The site on this STAS domain-containing protein from Gallaecimonas poses a mixed chemical problem. Its helices expose leucines, while charged side chains lie close by on helix and loop. A nanobody (VHH) must cover nonpolar surface without stripping water from charges that it cannot pair.

Target sequence: MSLDIRWQSPELQLAGTLDRNTVPGLWQRRASFVGLKTLAVNGLDKVDTAGLAVLLDLCERYPEVRVTGASERLKKLAELGDLEDILPIEHS

Starting nanobody: QVQLQESGGGLVQAGDSLRLSCAASGRTSDIQAVGWFRQAPGKEREFVAGIYLFFNKTHYADFVKGRFTISRDNVKNTVYLQMNSLKPEDTAVYYCAADTELRDSLAESYFDYWGQGTQVTVSS

A model of the two together, with the target as the first chain:
Amino acid sequence: MSLDIRWQSPELQLAGTLDRNTVPGLWQRRASFVGLKTLAVNGLDKVDTAGLAVLLDLCERYPEVRVTGASERLKKLAELGDLEDILPIEHS
Amino acid sequence: QVQLQESGGGLVQAGDSLRLSCAASGRTSDIQAVGWFRQAPGKEREFVAGIYLFFNKTHYADFVKGRFTISRDNVKNTVYLQMNSLKPEDTAVYYCAADTELRDSLAESYFDYWGQGTQVTVSS
Repeated sequence: MSLDIRWQSPELQLAGTLDRNTVPGLWQRRASFVGLKTLAVNGLDKVDTAGLAVLLDLCERYPEVRVTGASERLKKLAELGDLEDILPIEHS
Repeated sequence: QVQLQESGGGLVQAGDSLRLSCAASGRTSDIQAVGWFRQAPGKEREFVAGIYLFFNKTHYADFVKGRFTISRDNVKNTVYLQMNSLKPEDTAVYYCAADTELRDSLAESYFDYWGQGTQVTVSS
């Protein structure tokens, strides 16, 4: 179970597993993505509640961000939780 | 890994209120959703109400709209079903159930942990 974090300003790419076990590595760096505009999540295979919380924190911290590559599950979770204002998923 | 125990059922008259409790034990931090289901004699078990714990969002079956309220107490690891304006057709065994995965719906098949049920009987 691993998370790949690739920061190529202004894009942050996340791939693999984003859960309670991998979140700490991303959480520690959450303020380091100055200028973040694109949060690419198409590579995420698994997101639990800890993972969703860190995604929401990043989007709130960087209000210009757009979330790209969201799975249908992530889109439905956002709709379910009325998160459209704080998880700005880009639609194709 | 998760155990659920319902309580609060009983015999009441039409128009009365009851509050059911669903106490969770075991790996309660894994619980992502709690649902209430009911089964009357000769009928299939049906969804009553549910709560997505992370989102703190509730959902109700159409037949209970306005009469039942689901809520929770995180300190006690307990979910409640407040049932008001009870009708004879609400007579059933009520079950609470838990889903330990983050899901986008409250489908009955997602719930792997079930309590043993509590009887609610509403006389006319």

Structures and outcomes are computed rather than measured, so each verdict on binding is a prediction from a modelled interface. Numbering is sequential along each chain and follows no antibody scheme. Every round mutates the incumbent, the best binder so far.

## Round 1: F54L, L102M

F54L with L102M is predicted to be strongly deleterious. In the starting binder, F54 in CDR2 lies against target T49 and L52, while L102 in CDR3 meets target D48, T49 and L77 and makes a backbone hydrogen bond to R73. The variant cannot be placed reliably, suggesting that hydrophobicity alone is insufficient at one or both positions.

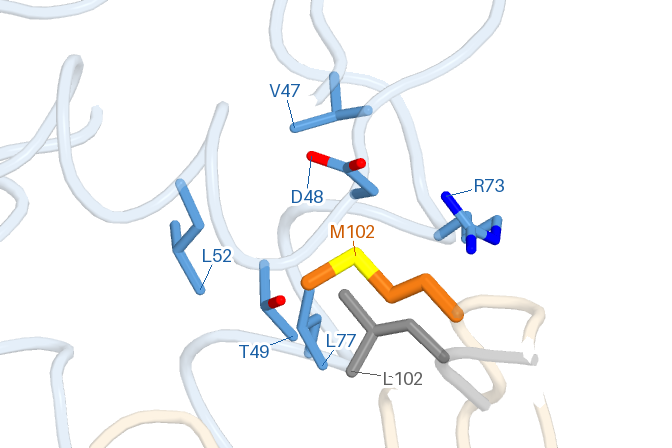
L102M near target D48, T49, R73 and L77, with the old side chain gray, the new one orange and target residues blue. Each close-up shows one of several predicted models, with close polar atoms joined by dashes; a bond that most other predictions lack is treated as absent in the text.

## Round 2: Y52F, K57S

The modelled interaction gets weaker with Y52F and K57S. In CDR2, Y52 rests on target L80 and K57 forms a salt bridge with target D82. Serine cannot supply that charge, a plausible cost, but the variant's position is uncertain and the lost tyrosine hydroxyl may also matter.

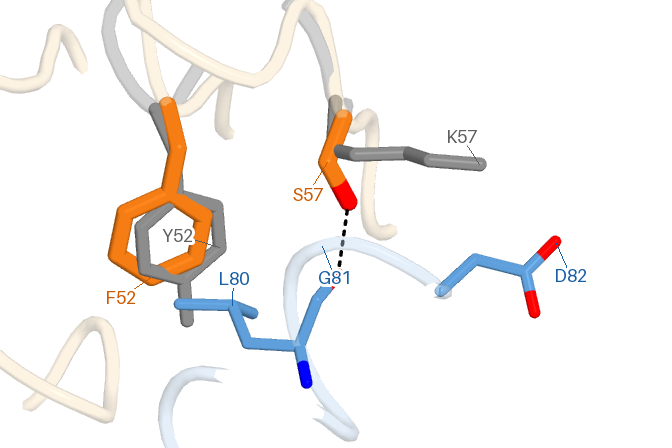
Y52F and K57S beside target L80, G81 and D82.

## Round 3: Y52W, F54W

Y52W with F54W is predicted to be beneficial, and the variant becomes the incumbent. The partners are unchanged: target L80 for W52, and target T49 and L52 for W54. Larger rings may cover the same patch more fully, although neither mutation can be credited alone.

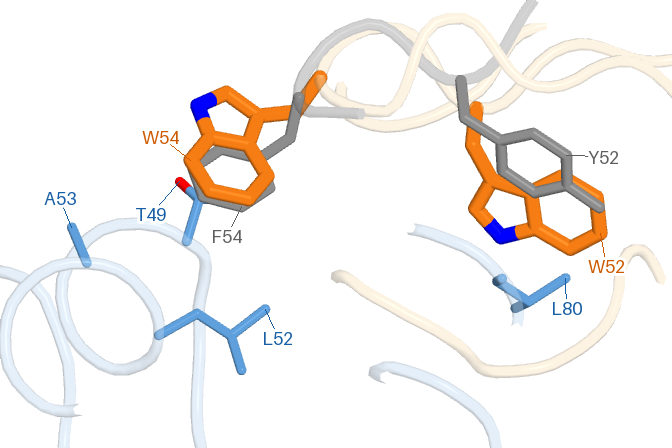
Y52W and F54W with target T49, L52, A53 and L80.

## Round 4: W54L, F55E

With W54L and F55E, the modelled interaction gets much weaker. The incumbent's F55 in CDR2 sits among target L52, L77, L80 and G81, where a carboxylate would probably be costly to bury. Leucine also offers target T49 and L52 less surface than tryptophan does. No dependable binding mode emerges.

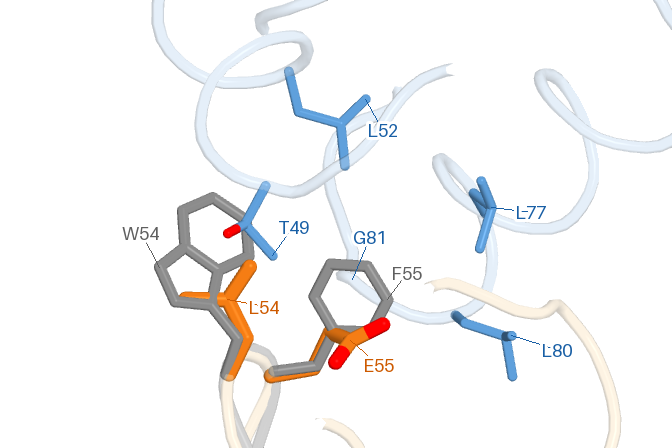
W54L and F55E laid onto the incumbent's pose, with target T49, L52, L77 and L80.

## Round 5: R103D, D104S

The CDR3 mutations R103D and D104S are predicted to be highly deleterious. R103 only grazes target R73, L77 and L80, whereas D104 lies against target R73 and K76. Rearranging charges beside these basic residues could disturb the loop, but the new complex is too uncertain to establish a cause.

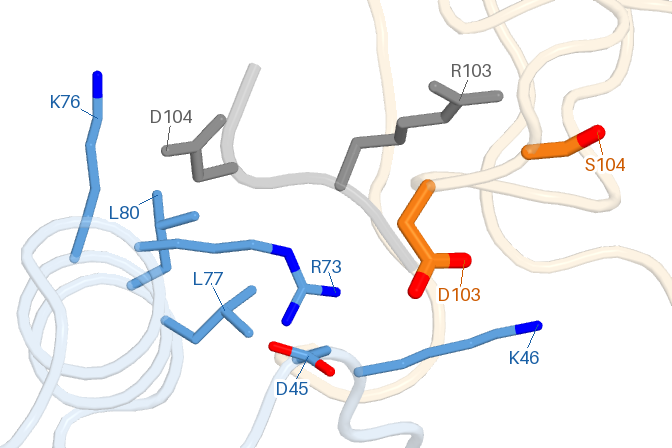
R103D and D104S overlaid on the incumbent's pose, with target R73, K76, L77 and L80.

## Round 6: Q32K, F55K

Introducing Q32K and F55K greatly weakens the modelled interaction. Q32 in CDR1 brushes target R20 and T49, so lysine there may be repelled by the arginine. The second lysine replaces a ring with a charge among the target leucines. The variant finds no convincing orientation.

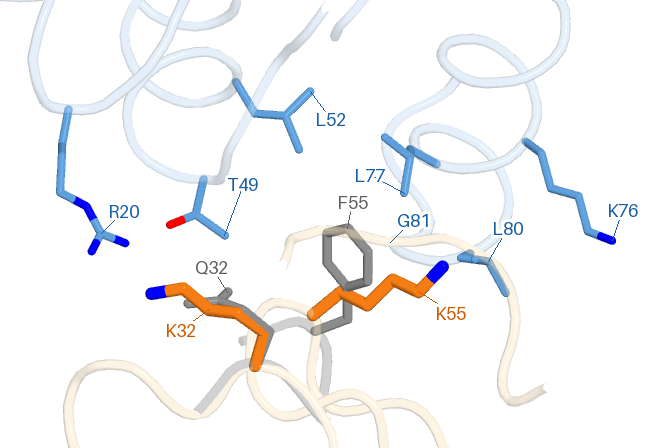
Q32K and F55K laid onto the incumbent's pose, with target R20, T49, L52 and L80.

## Round 7: W54L, D104L

W54L combined with D104L is predicted to be strongly deleterious. The binder gives up its ring against target T49 and L52 and its acid beside target R73 and K76, and its new contacts are unresolved. Every variant with binder L54 has fared badly, so D104L need not be responsible.

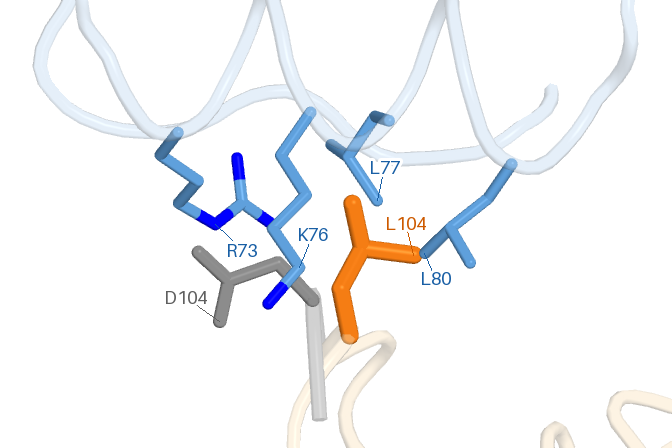
D104L superimposed on the incumbent's pose, near target R73, K76, L77 and L80.

## Round 8: L102A, D104V

The modelled interaction is far weaker after L102A and D104V. Alanine probably cannot fill the space that L102 occupies against target D48, T49 and L77. Without a reliable placement, the contribution of valine near target R73 and K76 remains unclear.

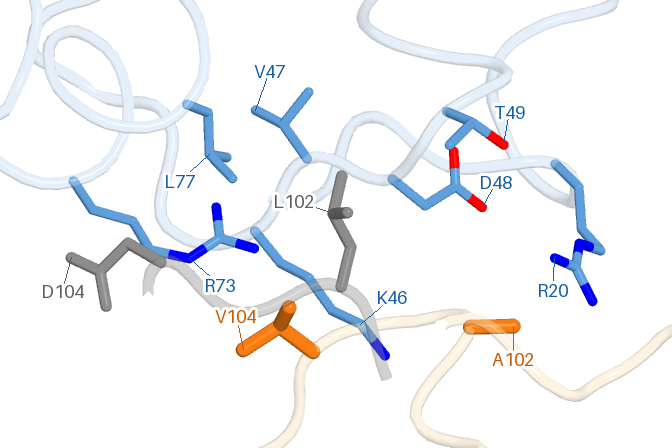
L102A and D104V laid onto the incumbent's pose, with target D48, T49, R73 and L77.

## Round 9: L102N, R103I

For L102N with R103I, the predicted effect is severely deleterious. Asparagine puts a polar amide where leucine meets target T49 and L77, and isoleucine replaces an arginine that makes only marginal contact. Lost leucine packing seems the likelier cause, though the variant's geometry cannot be trusted.

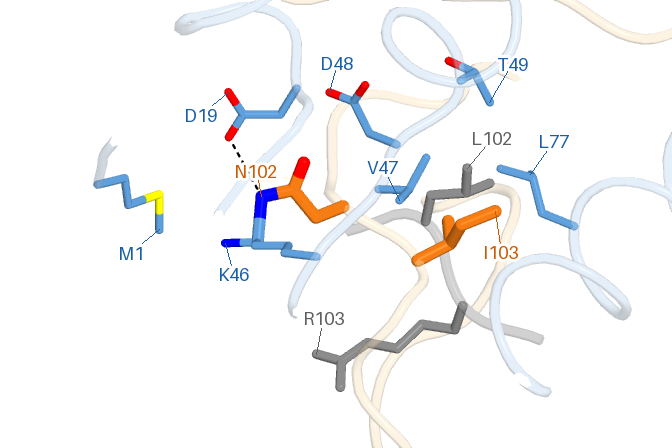
L102N and R103I with target K46, D48, T49 and L77.

## Round 10: F55R, L102G

F55R and L102G make the modelled interaction much weaker. Both original side chains touch target L77, one from CDR2 and one from CDR3. Arginine brings charge to this nonpolar surface, while glycine removes a side chain and may loosen its loop. No well-defined complex results.

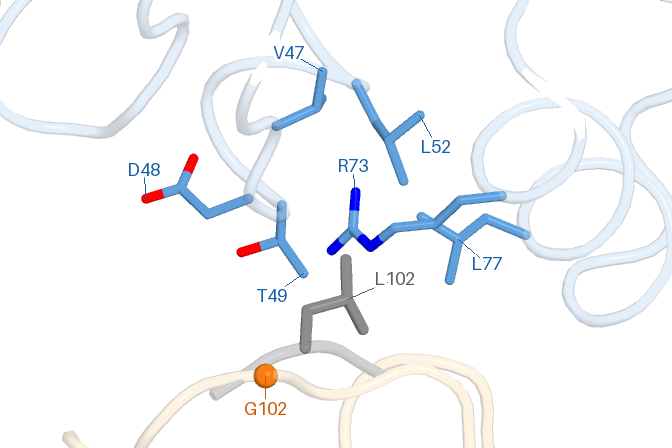
L102G overlaid on the incumbent's pose, near target D48, T49, R73 and L77.

## Round 11: W54S, F55Y

W54S paired with F55Y is predicted to be highly deleterious. Serine is probably too small to cover target T49 and L52, and tyrosine adds a hydroxyl that may lack a partner among the target leucines. The variant has no reliable contacts to distinguish these explanations.

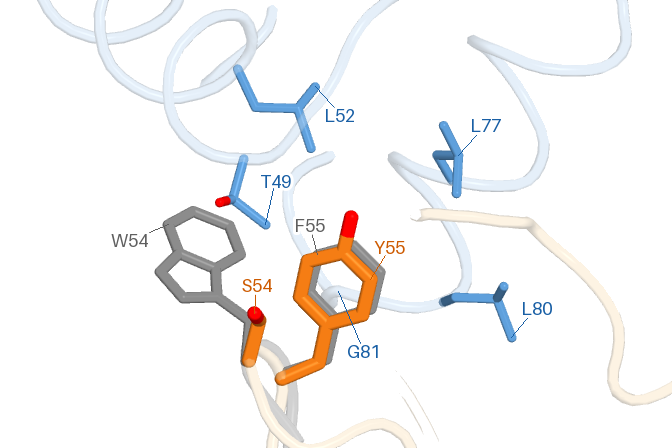
W54S and F55Y laid onto the incumbent's pose, with target T49, L52, L77 and L80.

## Round 12: L102I, D104R

With L102I and D104R, the modelled interaction weakens sharply. Isoleucine branches nearer the backbone than leucine and may fit poorly against target D48, T49 and L77. Arginine could be repelled by target R73 and K76, the neighbours of D104. The binder's placement is again uncertain.

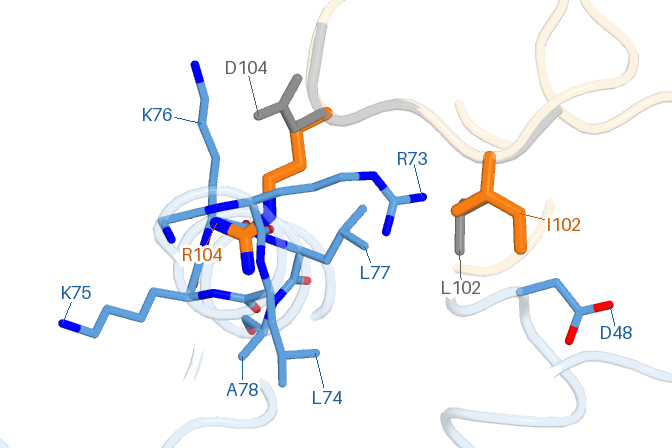
L102I and D104R superimposed on the incumbent's pose, with target D48, R73, K76 and L77.

## Round 13: F55W, L102G

Together, F55W and L102G are predicted to be strongly deleterious. Tryptophan keeps an aromatic group for target L52, L77 and L80 but may crowd them. Because glycine also removes the L102 side chain and no credible arrangement appears, the larger ring cannot be judged separately.

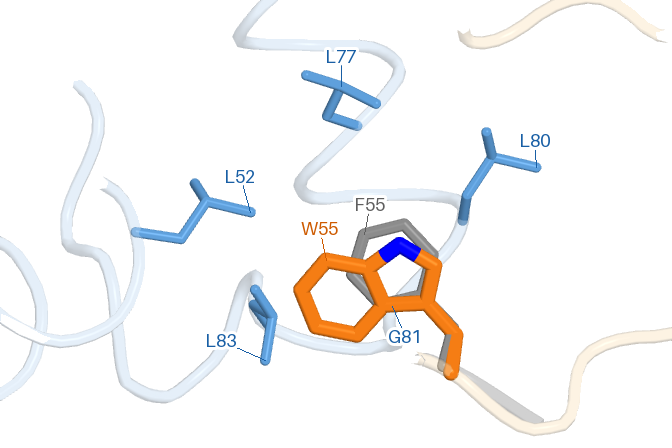
F55W laid onto the incumbent's pose, among target L52, L77, L80, G81 and L83.

## Round 14: W52Y, K57F

W52Y and K57F leave the modelled interaction far weaker. The first restores the smaller starting ring at target L80, and the second removes the charge that pairs with target D82. New contacts are undetermined, but the result agrees with round 2 in suggesting that the salt bridge is useful.

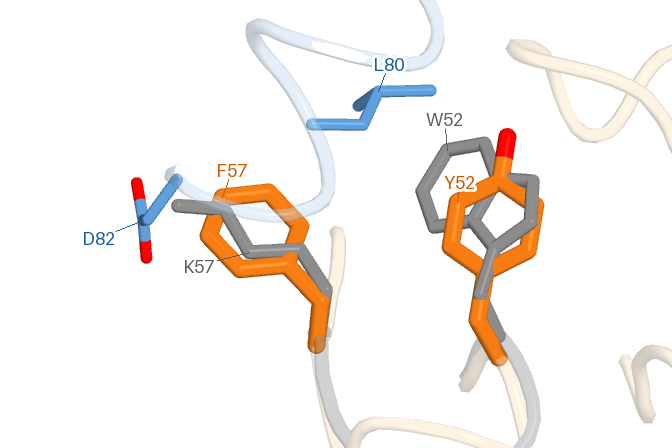
W52Y and K57F overlaid on the incumbent's pose, beside target L80 and D82.

## Round 15: Q32E, D104I

With Q32E and D104I, the modelled interaction gets stronger, and both mutations are carried forward. Whereas D104 meets target R73 and K76, I104 meets K76 and L77, plausibly extending the nonpolar contact. E32 still grazes target T49 but loses the faint contact with R20, so its contacts reveal no clear benefit. Neither mutation is tested alone.

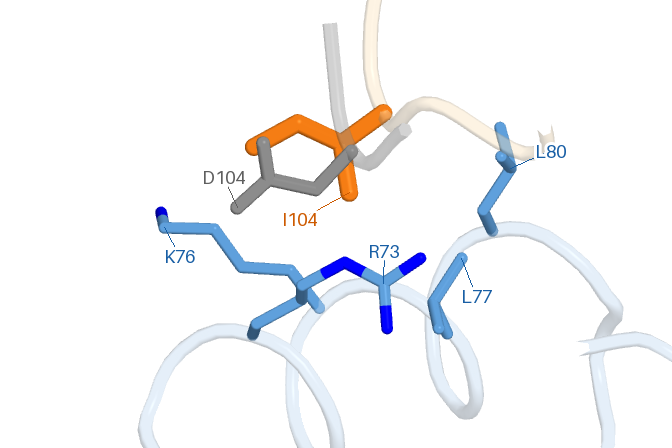
D104I with target R73, K76, L77 and L80.

## Round 16: V34M, R103N

V34M with R103N is predicted to be beneficial and gives a new incumbent. Position 34 in CDR1 has no persistent target contact before or after, and N103, like the arginine, only brushes target L77 and L80. Elsewhere, binder E32 gains a hydrogen bond to the backbone of target T49, and binder E101 gains a salt bridge with target K46. The effect may therefore be indirect, through loop positioning.

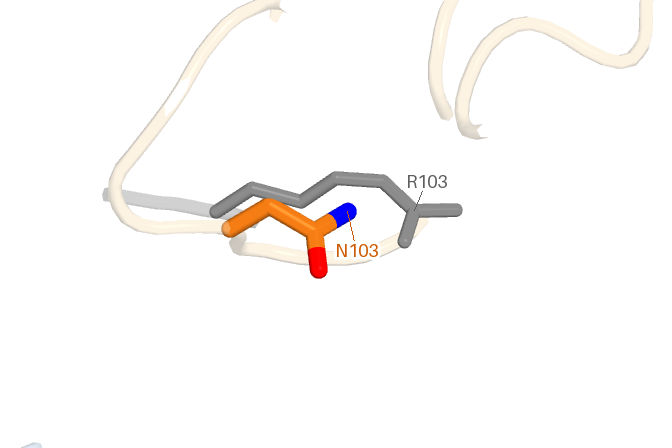
R103N, with no target residue close enough to be drawn.

## Round 17: W54N, E101Y

The modelled interaction gets much weaker with W54N and E101Y. W54 covers target T49, L52 and A53, whereas N54 retains only T49, to which it hydrogen bonds. In CDR3, Y101 trades the salt bridge for packing against target T17, D19, K46 and V47 and a hydrogen bond to D19. Binder K57 also gains a hydrogen bond to the backbone of target L80. These additions apparently cannot repay the lost ring and charge pair.

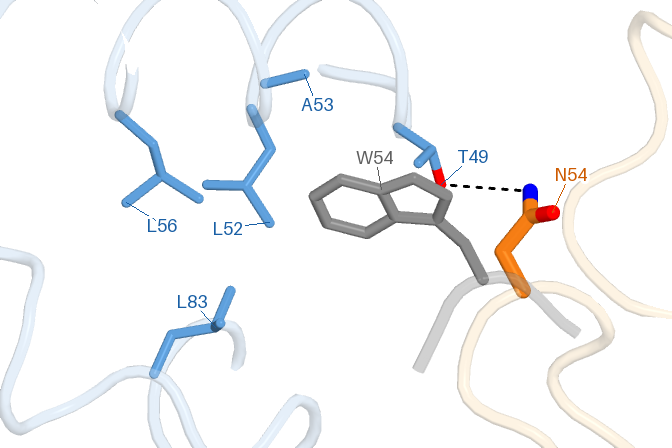
W54N with target T49, L52, A53, L56 and L83.

## The final design

The design from round 16 is the best overall. It carries Q32E, V34M, Y52W, F54W, R103N and D104I. Its modelled interaction is much stronger than that of the starting nanobody, and its interface is predicted with moderate confidence.

Final sequence: QVQLQESGGGLVQAGDSLRLSCAASGRTSDIEAMGWFRQAPGKEREFVAGIWLWFNKTHYADFVKGRFTISRDNVKNTVYLQMNSLKPEDTAVYYCAADTELNISLAESYFDYWGQGTQVTVSS

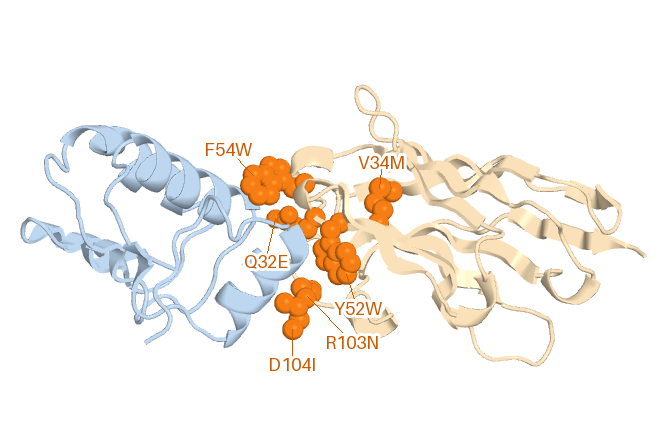
The final complex, with the target pale blue, the binder pale orange and side chains that differ from the start as orange spheres.

The predictions favor a nonpolar core built from two binder loops. In CDR2, aromatic side chains cover the target's leucines: W52 on target L80, W54 on target T49, L52 and A53, and F55 on target L52, L80 and G81. In CDR3, aliphatic L102 meets target D48, T49 and L77 and keeps its backbone hydrogen bond to R73, while I104 lies against target K76 and L77.

Around this core, the favored design pairs opposite charges: binder D30 and E32 with target R20, binder K57 with target D82, and binder E101 with target K46. E32 also hydrogen bonds to target T49, although it sits near the like charge of target D48.

Because all mutations come in pairs, preferences at single positions remain inferences. Within that limit, the predictions favor retaining the salt bridges and avoiding a smaller, nonaromatic residue at binder position 54, a charge at 55, or a replacement for leucine at 102.